The target is the universal stress protein UspA from Clostridium, or possibly one domain of it: MQQSIILVCITNQVDGEKLIKEGYCMADKGNLKLKILNIQNSKQSKNIKDTRLEYLFGVCKFLNVDMQVYWGNNFSDIVIDYINRNKIKQLLLGRIPKSEQDNFISKIQETFPSIQVFIQN

The starting nanobody, numbered sequentially along its chain: QVKLEESGGGLVQAGGSLRLSCAASGRTSSIFVMGWFRQTPGKERELVAAIIEILDMIHYADSVKGRFTISRDNAKSTVYLQMNSLKPEDTAVYYCAALTSYDEKTYWGPGTQVTVSS

Structure prediction before any mutation:
Amino acid sequence: MQQSIILVCITNQVDGEKLIKEGYCMADKGNLKLKILNIQNSKQSKNIKDTRLEYLFGVCKFLNVDMQVYWGNNFSDIVIDYINRNKIKQLLLGRIPKSEQDNFISKIQETFPSIQVFIQN
Amino acid sequence: QVKLEESGGGLVQAGGSLRLSCAASGRTSSIFVMGWFRQTPGKERELVAAIIEILDMIHYADSVKGRFTISRDNAKSTVYLQMNSLKPEDTAVYYCAALTSYDEKTYWGPGTQVTVSS
């Protein structure tokens, strides 16, 4: 009955479209439900509209895929809360800055020991 | 600003084939998704297949995978739906739909009836 969920996390990276495509393919092959979490950096954002984000919303609506957008800099806390609330089993991430990579992934895996984490390169 | 016109619907026996066409006119260079939905009476429209250019991806509903093929004419803004191995359950009104970069509106064609007899 309950379908497992793959979460795609998109930040203010150029690779958001590639990550959505990869996550969609993984969800299709694995018979998983796809959810997308888009975390936007509030420092830059208010008056510079990213037309890519608008296009991605349109695509997600067309495909009936749930995409939520959060504005903020507390990425680990946002992702951990989302994983917990939505019972996420698989997580697809983009490239993570090396200074944050080990700490962020370790925190997620300590909090959710059974979660599968994938990093798109 | 974009107008969609479907053609190719009709009556066909189960196991048969039909090819639907959707011609787009107007500001067609702004289209970044085109696809097909279908609707039976009393139900919501359901996505059948789509070409999603921004993701370089083709989507098919599970119910039509392996039987339907979406394609595009590069010289014209025309999208096709080749429907093979048709089943009575495929009976529906088929709608062409498009998204454009200029607004948040989904553009729809008037629809074409496909009836699959057993």
């Amino acid at each position: 009955m309950q379908q497992s969920i793959i979460l795609v996390c998109i930040t203010n990276q150029v690779d958001g479209e590639k990550l959505i495509k990869e996550g969609y393919c993984m969800a299709d092959k694995g018979n998983l439900k796809l959810k997308i979490l888009n975390i936007q950096n509030s420092k830059q954002s208010k008056n510079i509209k990213d037309t890519r984000l608008e296009y991605l919303f349109g695509v997600c609506k067309f495909l009936n895929v749930d995409m939520q957008v959060y504005w903020g800099n507390n990425f680990s806390d946002i992702v951990i809360d989302y994983i917990n609330r939505n019972k996420i089993k698989q997580l697809l991430l983009g490239r993570i800055p090396k200074s944050e990579q080990d700490n962020f992934i370790s925190k997620i895996q300590e909090t959710f020991p059974s979660i599968q984490v994938f990093i798109q390169n | 600003q974009v107008k969609l016109e479907e053609s190719g619907g009709g009556l066909v026996q189960a196991g048969g084939s039909l090819r639907l066409s959707c011609a787009a006119s107007g500001r067609t260079s702004s289209i970044f998704v085109m696809g097909w939905f279908r609707q039976t009476p009393g139900k919501e429209r359901e996505l059948v297949a789509a070409i999603i250019e921004i993701l370089d991806m083709i989507h098919y509903a599970d119910s039509v995978k392996g039987r339907f093929t979406i394609s595009r004419d590069n010289a014209k803004s025309t999208v096709y739906l080749q429907m093979n191995s048709l089943k009575p359950e495929d009976t529906a009104v088929y709608y062409c739909a498009a998204l454009t970069s200029y607004d948040e509106k989904t553009y729809w064609g008037p629809g074409t009836q496909v009836t699959v007899s057993s």

Every structure and binding outcome here came from computation, and none was measured experimentally.

## Step 1: V33D and H59V

The binder's V33, in CDR1, lay against target F62. Its H59, in CDR2, hydrogen-bonded to target Y24 and also touched L63. Mutating both was predicted to be tolerated, with little change, and the starting design remained the running best.

D33 stayed on F62 and gained a hydrogen bond to target Y55, while V59 kept only a nonpolar contact with Y24. Gains and losses may have cancelled.

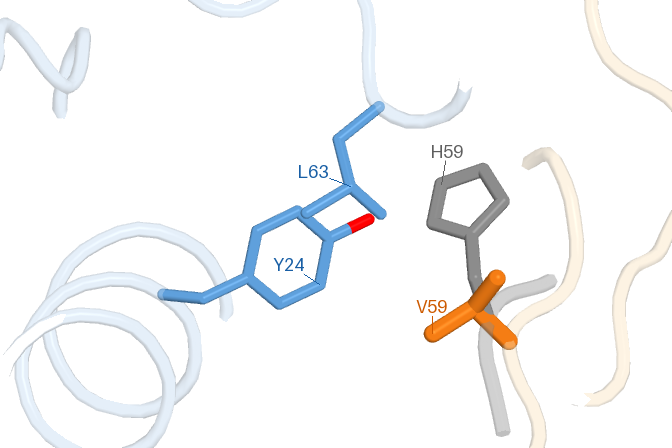
H59V is shown beside target Y24 and L63, with the old side chain gray, the new one orange and target residues blue. Throughout, dashed lines are the polar contacts of just the one model drawn; a bond that most other predictions lack is treated as absent in the text.

## Step 2: A97S and S101D

Both mutations fell in CDR3, where A97 met target F62 and S101 met target Y55. The variant underperformed in silico and was dropped.

It could not be placed reliably on the target, so its contacts were unknown. Putting a hydroxyl and a charge against aromatic rings may have cost more in shed water than it repaid.

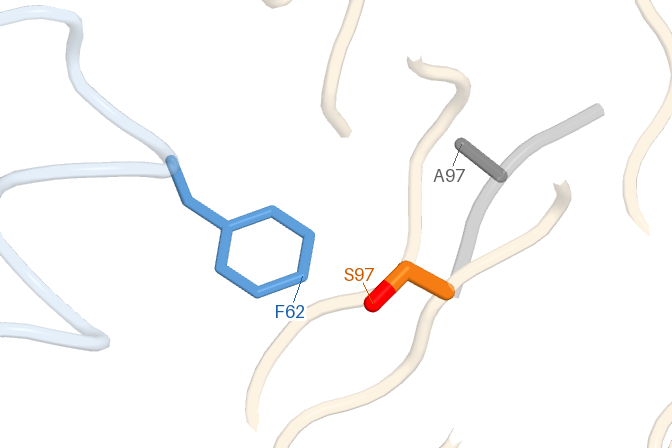
A97S is shown with target F62.

## Step 3: I52Q and S101W

I52 in CDR2 rested on target V59 and L63, and S101 on target Y55. With both replaced, predicted affinity was far lower.

No dependable binding geometry emerged. Glutamine may have suited the aliphatic patch poorly, or tryptophan may have needed more room than serine had left.

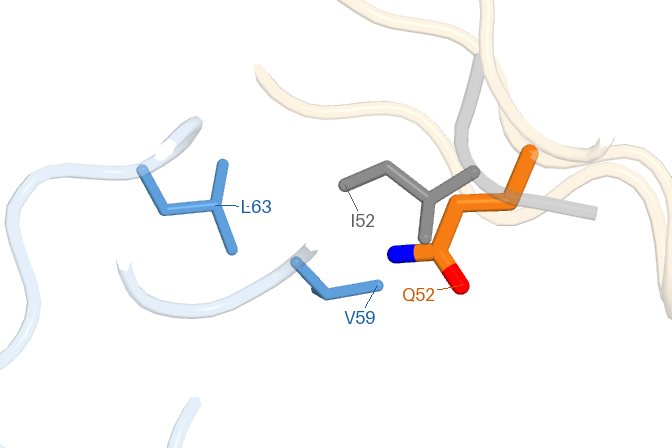
I52Q is shown with target V59 and L63.

## Step 4: F32N and A97N

Asparagine replaced F32 in CDR1, which leaned on target Y55 and V59, and A97, which sat against target F62. This design was a much poorer predicted binder.

Its position on the target was uncertain. A larger, polar group beside F62 was one plausible cause, though the effect of losing the ring at binder position 32 could not be separated from it.

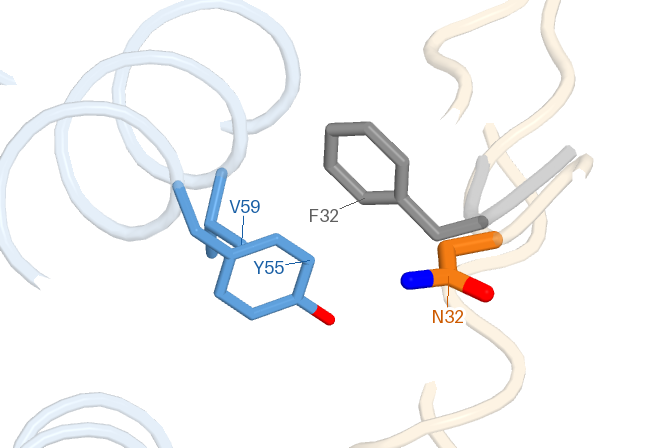
F32N is shown with target Y55 and V59.

## Step 5: G35V and A97I

G35 in CDR1 grazed target F62, and A97 lay directly against it. Branched hydrophobic residues at both positions were predicted to be severely damaging.

The modelled complex was too doubtful to read. Since greasy side chains normally suit a phenylalanine, lack of room seemed the likelier problem.

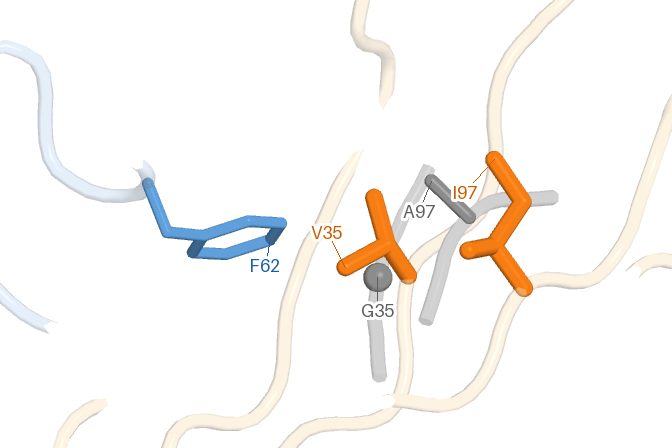
G35V and A97I are shown around target F62.

## Step 6: G35N and I54Y

G35 lay at the edge of target F62, while I54 in CDR2 contacted target E17 and Y55. The double mutant was predicted to bind far more weakly.

No convincing arrangement was found. Both mutations added bulk, and either could have held the nanobody away from the target's helices.

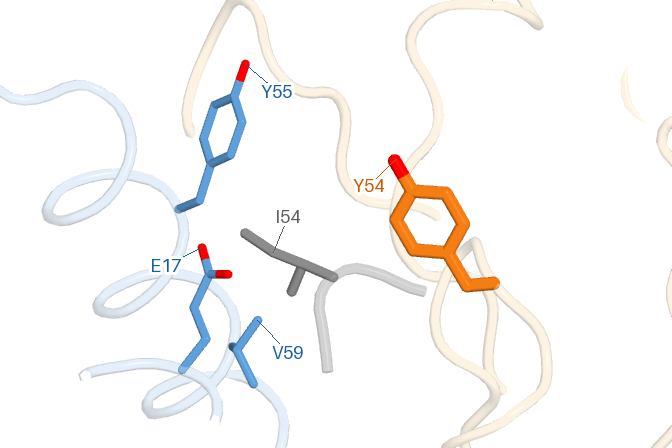
I54Y is shown with target E17, Y55 and V59.

## Step 7: V33Y and G35Y

Tyrosines went in at V33, which touched target F62, and G35, which only brushed it. In silico, the pair underperformed the running best by a wide margin.

The binder had no clear placement. The new rings may have filled the space that F62 itself needed.

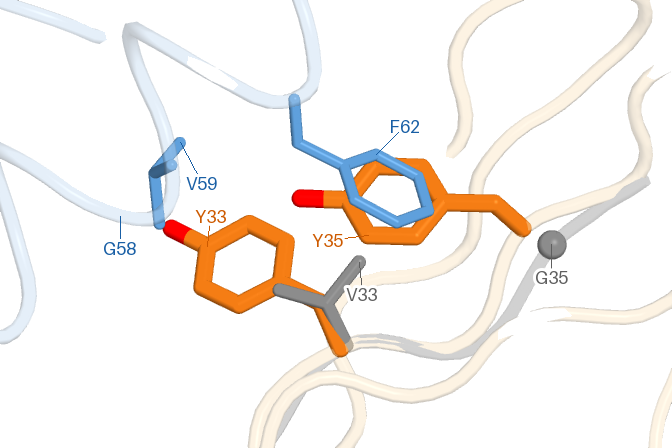
V33Y and G35Y are shown with target G58, V59 and F62.

## Step 8: G35D and D56S

G35 bordered target F62, and D56 in CDR2 held target K21 through a salt bridge and a backbone hydrogen bond. Predicted affinity was much lower after these mutations.

There were no trustworthy contacts to inspect. Serine could not form the salt bridge, but a carboxylate buried near F62 might have explained the loss by itself.

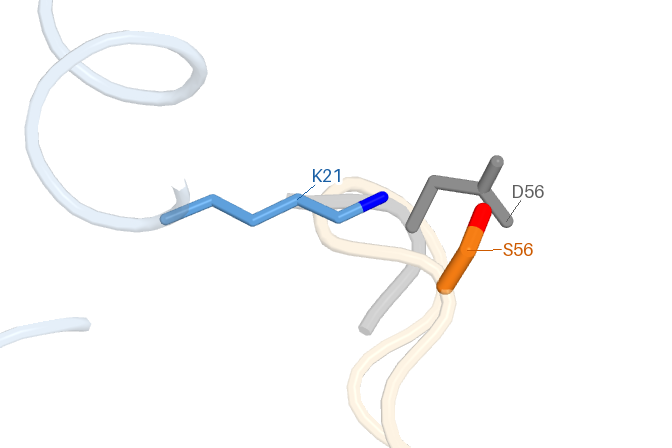
D56S is shown with target K21.

## Step 9: D56M and L99P

D56 was paired with target K21, and L99 in CDR3 covered target G58 and F62. Changing them was predicted to be highly damaging, leaving the starting design as the running best.

The binding mode was unresolved. Methionine removed a charge, while proline took away leucine's reach and may have distorted CDR3.

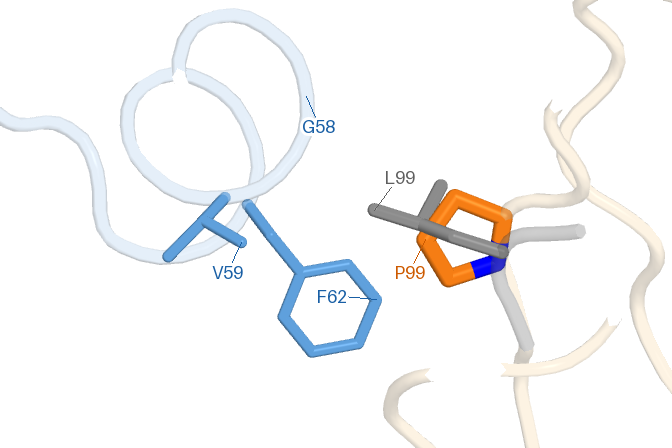
L99P is shown with target G58, V59 and F62.

## Step 10: F32D and M34T

In CDR1, F32 lay on target Y55 and V59, whereas M34 had no consistent contact with the target. The variant was a far better predicted binder and became the running best, so both mutations were carried forward.

D32 stayed against Y55 and hydrogen-bonded to it, and T34 lightly touched target F62. Binder F37 reached target K61, and binder L55 and M57 settled against target K21. Binder I52 left V59, and D56 lost both its bonds to K21, suggesting that its salt bridge was dispensable.

A carboxylate is a good partner for a tyrosine hydroxyl, and the interface may also have reseated more snugly. Neither mutation was tried alone, so the credit belonged to the pair.

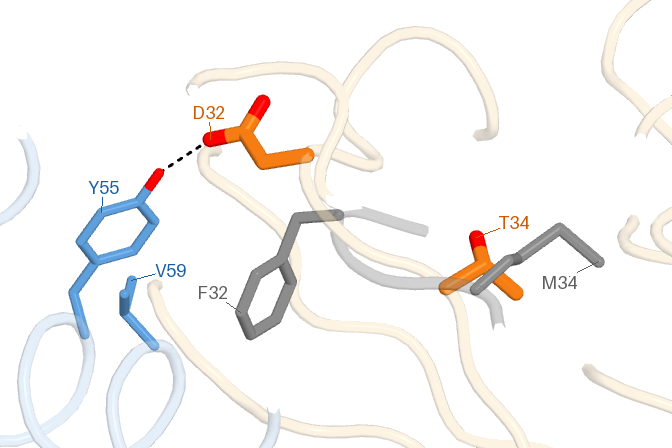
F32D and M34T are shown with target Y55 and V59.

## Step 11: L55H and A97Y

The binder's L55, in CDR2, now touched target E17 and K21, with a backbone hydrogen bond to the latter. A97 still faced target F62. This combination was predicted to bind much more weakly than the running best.

It yielded no credible complex. Every replacement of A97 had been larger and had accompanied a loss, which suggested a tight fit, although histidine may have contributed here.

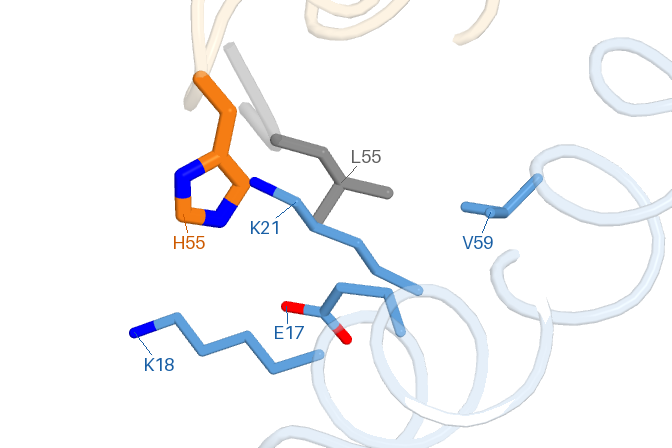
L55H is shown with target E17, K18, K21 and V59.

## Step 12: I54V and E104G

The binder's I54 by now only skimmed target E17 and Y55. E104 in CDR3 formed a salt bridge with target R52 and lay against Y55. The variant outperformed the running best in silico and replaced it, keeping both mutations.

V54 retained the same faint contacts. G104 gave up the salt bridge and merely brushed target T51, E54 and Y55. These contacts did not explain the gain, though glycine might have let CDR3 relax or removed a charge repelled by target E54.

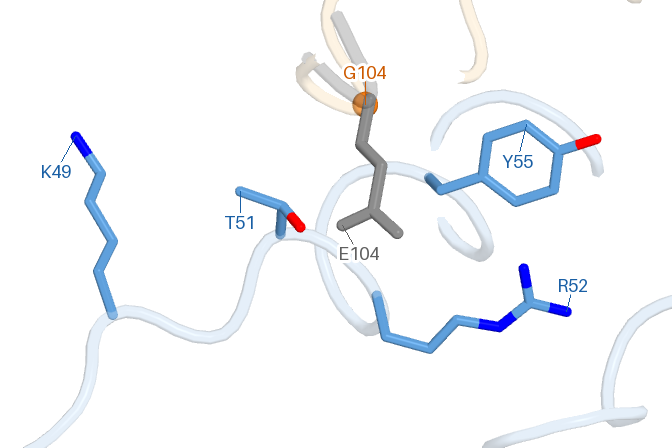
E104G is shown with target K49, T51, R52 and Y55.

## Step 13: M57W and L99S

M57 in CDR2 rested on target K21 and Y24, and L99 spanned target Y55, G58, V59 and F62. Their replacement was predicted to be very damaging.

W57 kept methionine's partners and added target L63, but S99 reached only F62. The hydrogen bonds from binder D32 to target Y55 and from binder L55 to target K21 disappeared. Serine probably left a hydrophobic stretch of helix uncovered, though tryptophan may also have shifted the fit.

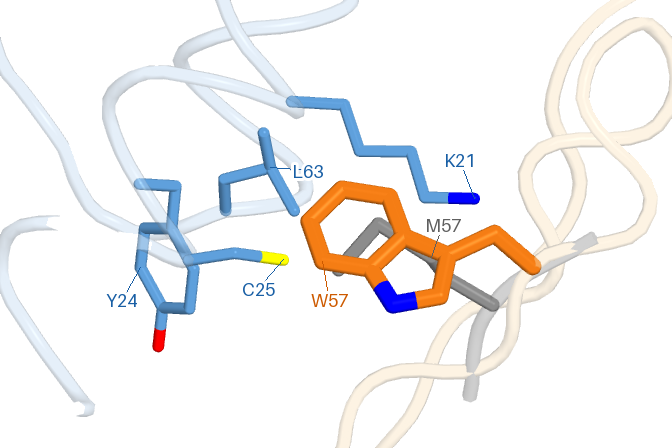
M57W is shown with target K21, Y24, C25 and L63.

## Step 14: L55N and D103S

Binder L55 lay along target E17, K18 and K21, its backbone bonded to K21. D103 in CDR3 just grazed target T51 and E54. Predicted affinity came out far lower.

N55 made no lasting contact, and S103 only brushed T51. Binder D32 came close to the like charge of target E17, while binder I52 and W108 lost target L63 and K61, respectively. Leucine had probably anchored this edge by lying along the hydrocarbon stems of the charged residues, a role that asparagine would fill poorly.

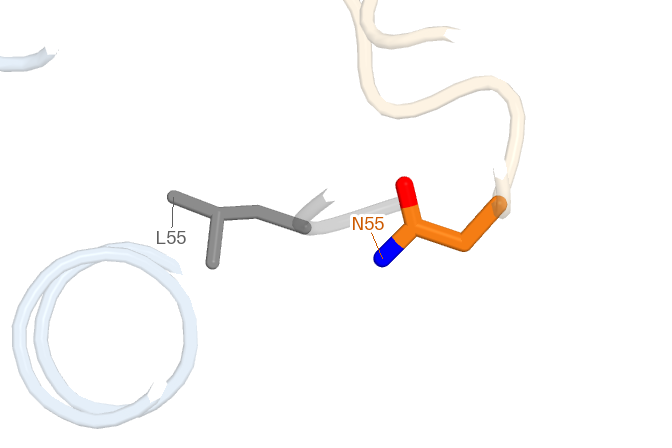
L55N is shown in close-up, with no target residues drawn.

## Step 15: L55H and M57Y

These mutations replaced the binder's L55, on target E17, K18 and K21, and its M57, on target K21 and Y24. The result was a far poorer predicted binder.

H55 kept just a slight contact with K21, and Y57 moved to target C25. Again D32 approached E17 and W108 left K61. The resemblance to step 14 pointed to the loss of leucine, without clearing the tyrosine.

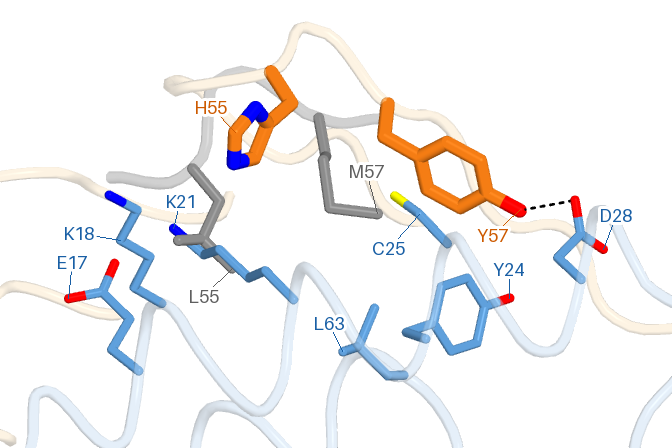
M57Y and L55H are shown with target E17, K18, K21, Y24, C25, D28 and L63.

## Step 16: G35P and L99F

G35 still skirted target F62, and L99 covered target Y55, G58, V59 and F62. The variant underperformed badly in silico.

Its docking was too uncertain to give contacts. Proline may have disrupted the strand at binder position 35, or phenylalanine may have fitted the helix less well than leucine.

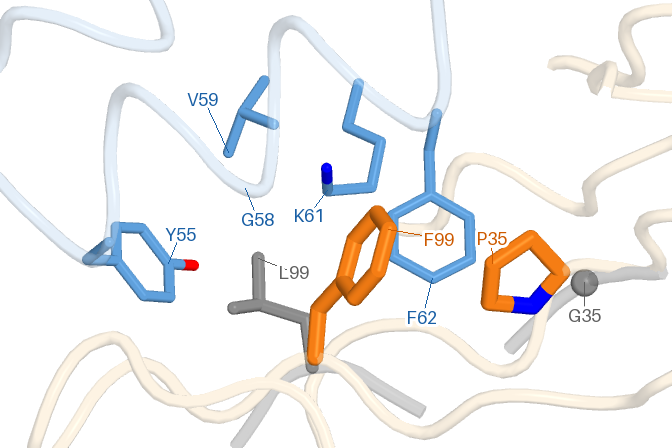
L99F and G35P are shown with target Y55, G58, V59, K61 and F62.

## The final design and what the predictions favored

The best design came from step 12 and carried F32D, M34T, I54V and E104G. It had a confidently modelled interface and was predicted to bind far more tightly than the start.

Its sequence: QVKLEESGGGLVQAGGSLRLSCAASGRTSSIDVTGWFRQTPGKERELVAAIIEVLDMIHYADSVKGRFTISRDNAKSTVYLQMNSLKPEDTAVYYCAALTSYDGKTYWGPGTQVTVSS

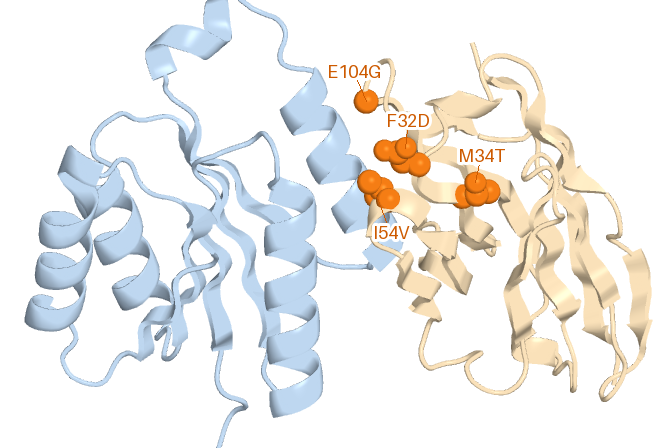
The final complex is shown with the target pale blue, the binder pale orange and the mutated side chains as orange spheres.

The predictions favored a close, mostly nonpolar enclosure of target F62, supplied by binder V33, F37, L47, A50, A97, L99 and T106. Small residues at binder positions 35 and 97 seemed to leave room for that ring. Leucine at position 99 covered the neighboring helix surface, binder L47 and I52 met target L63, and binder F37 and W108 met target K61.

On the other helix, the predictions favored binder L55 along target E17, K18 and K21, with flexible M57 on K21 and Y24. Target Y55 took a hydrogen bond from binder D32, and target Y24 one from binder H59, although the latter appeared replaceable. Salt bridges from binder positions 56 and 104 were both lost in steps that improved predicted binding.

Because mutations always came in pairs, these preferences remained inferences. The changes to avoid appeared to be enlarging G35 or A97, making L55 polar, putting an aromatic ring at position 57, and trading L99 for a smaller, rigid or bulkier residue.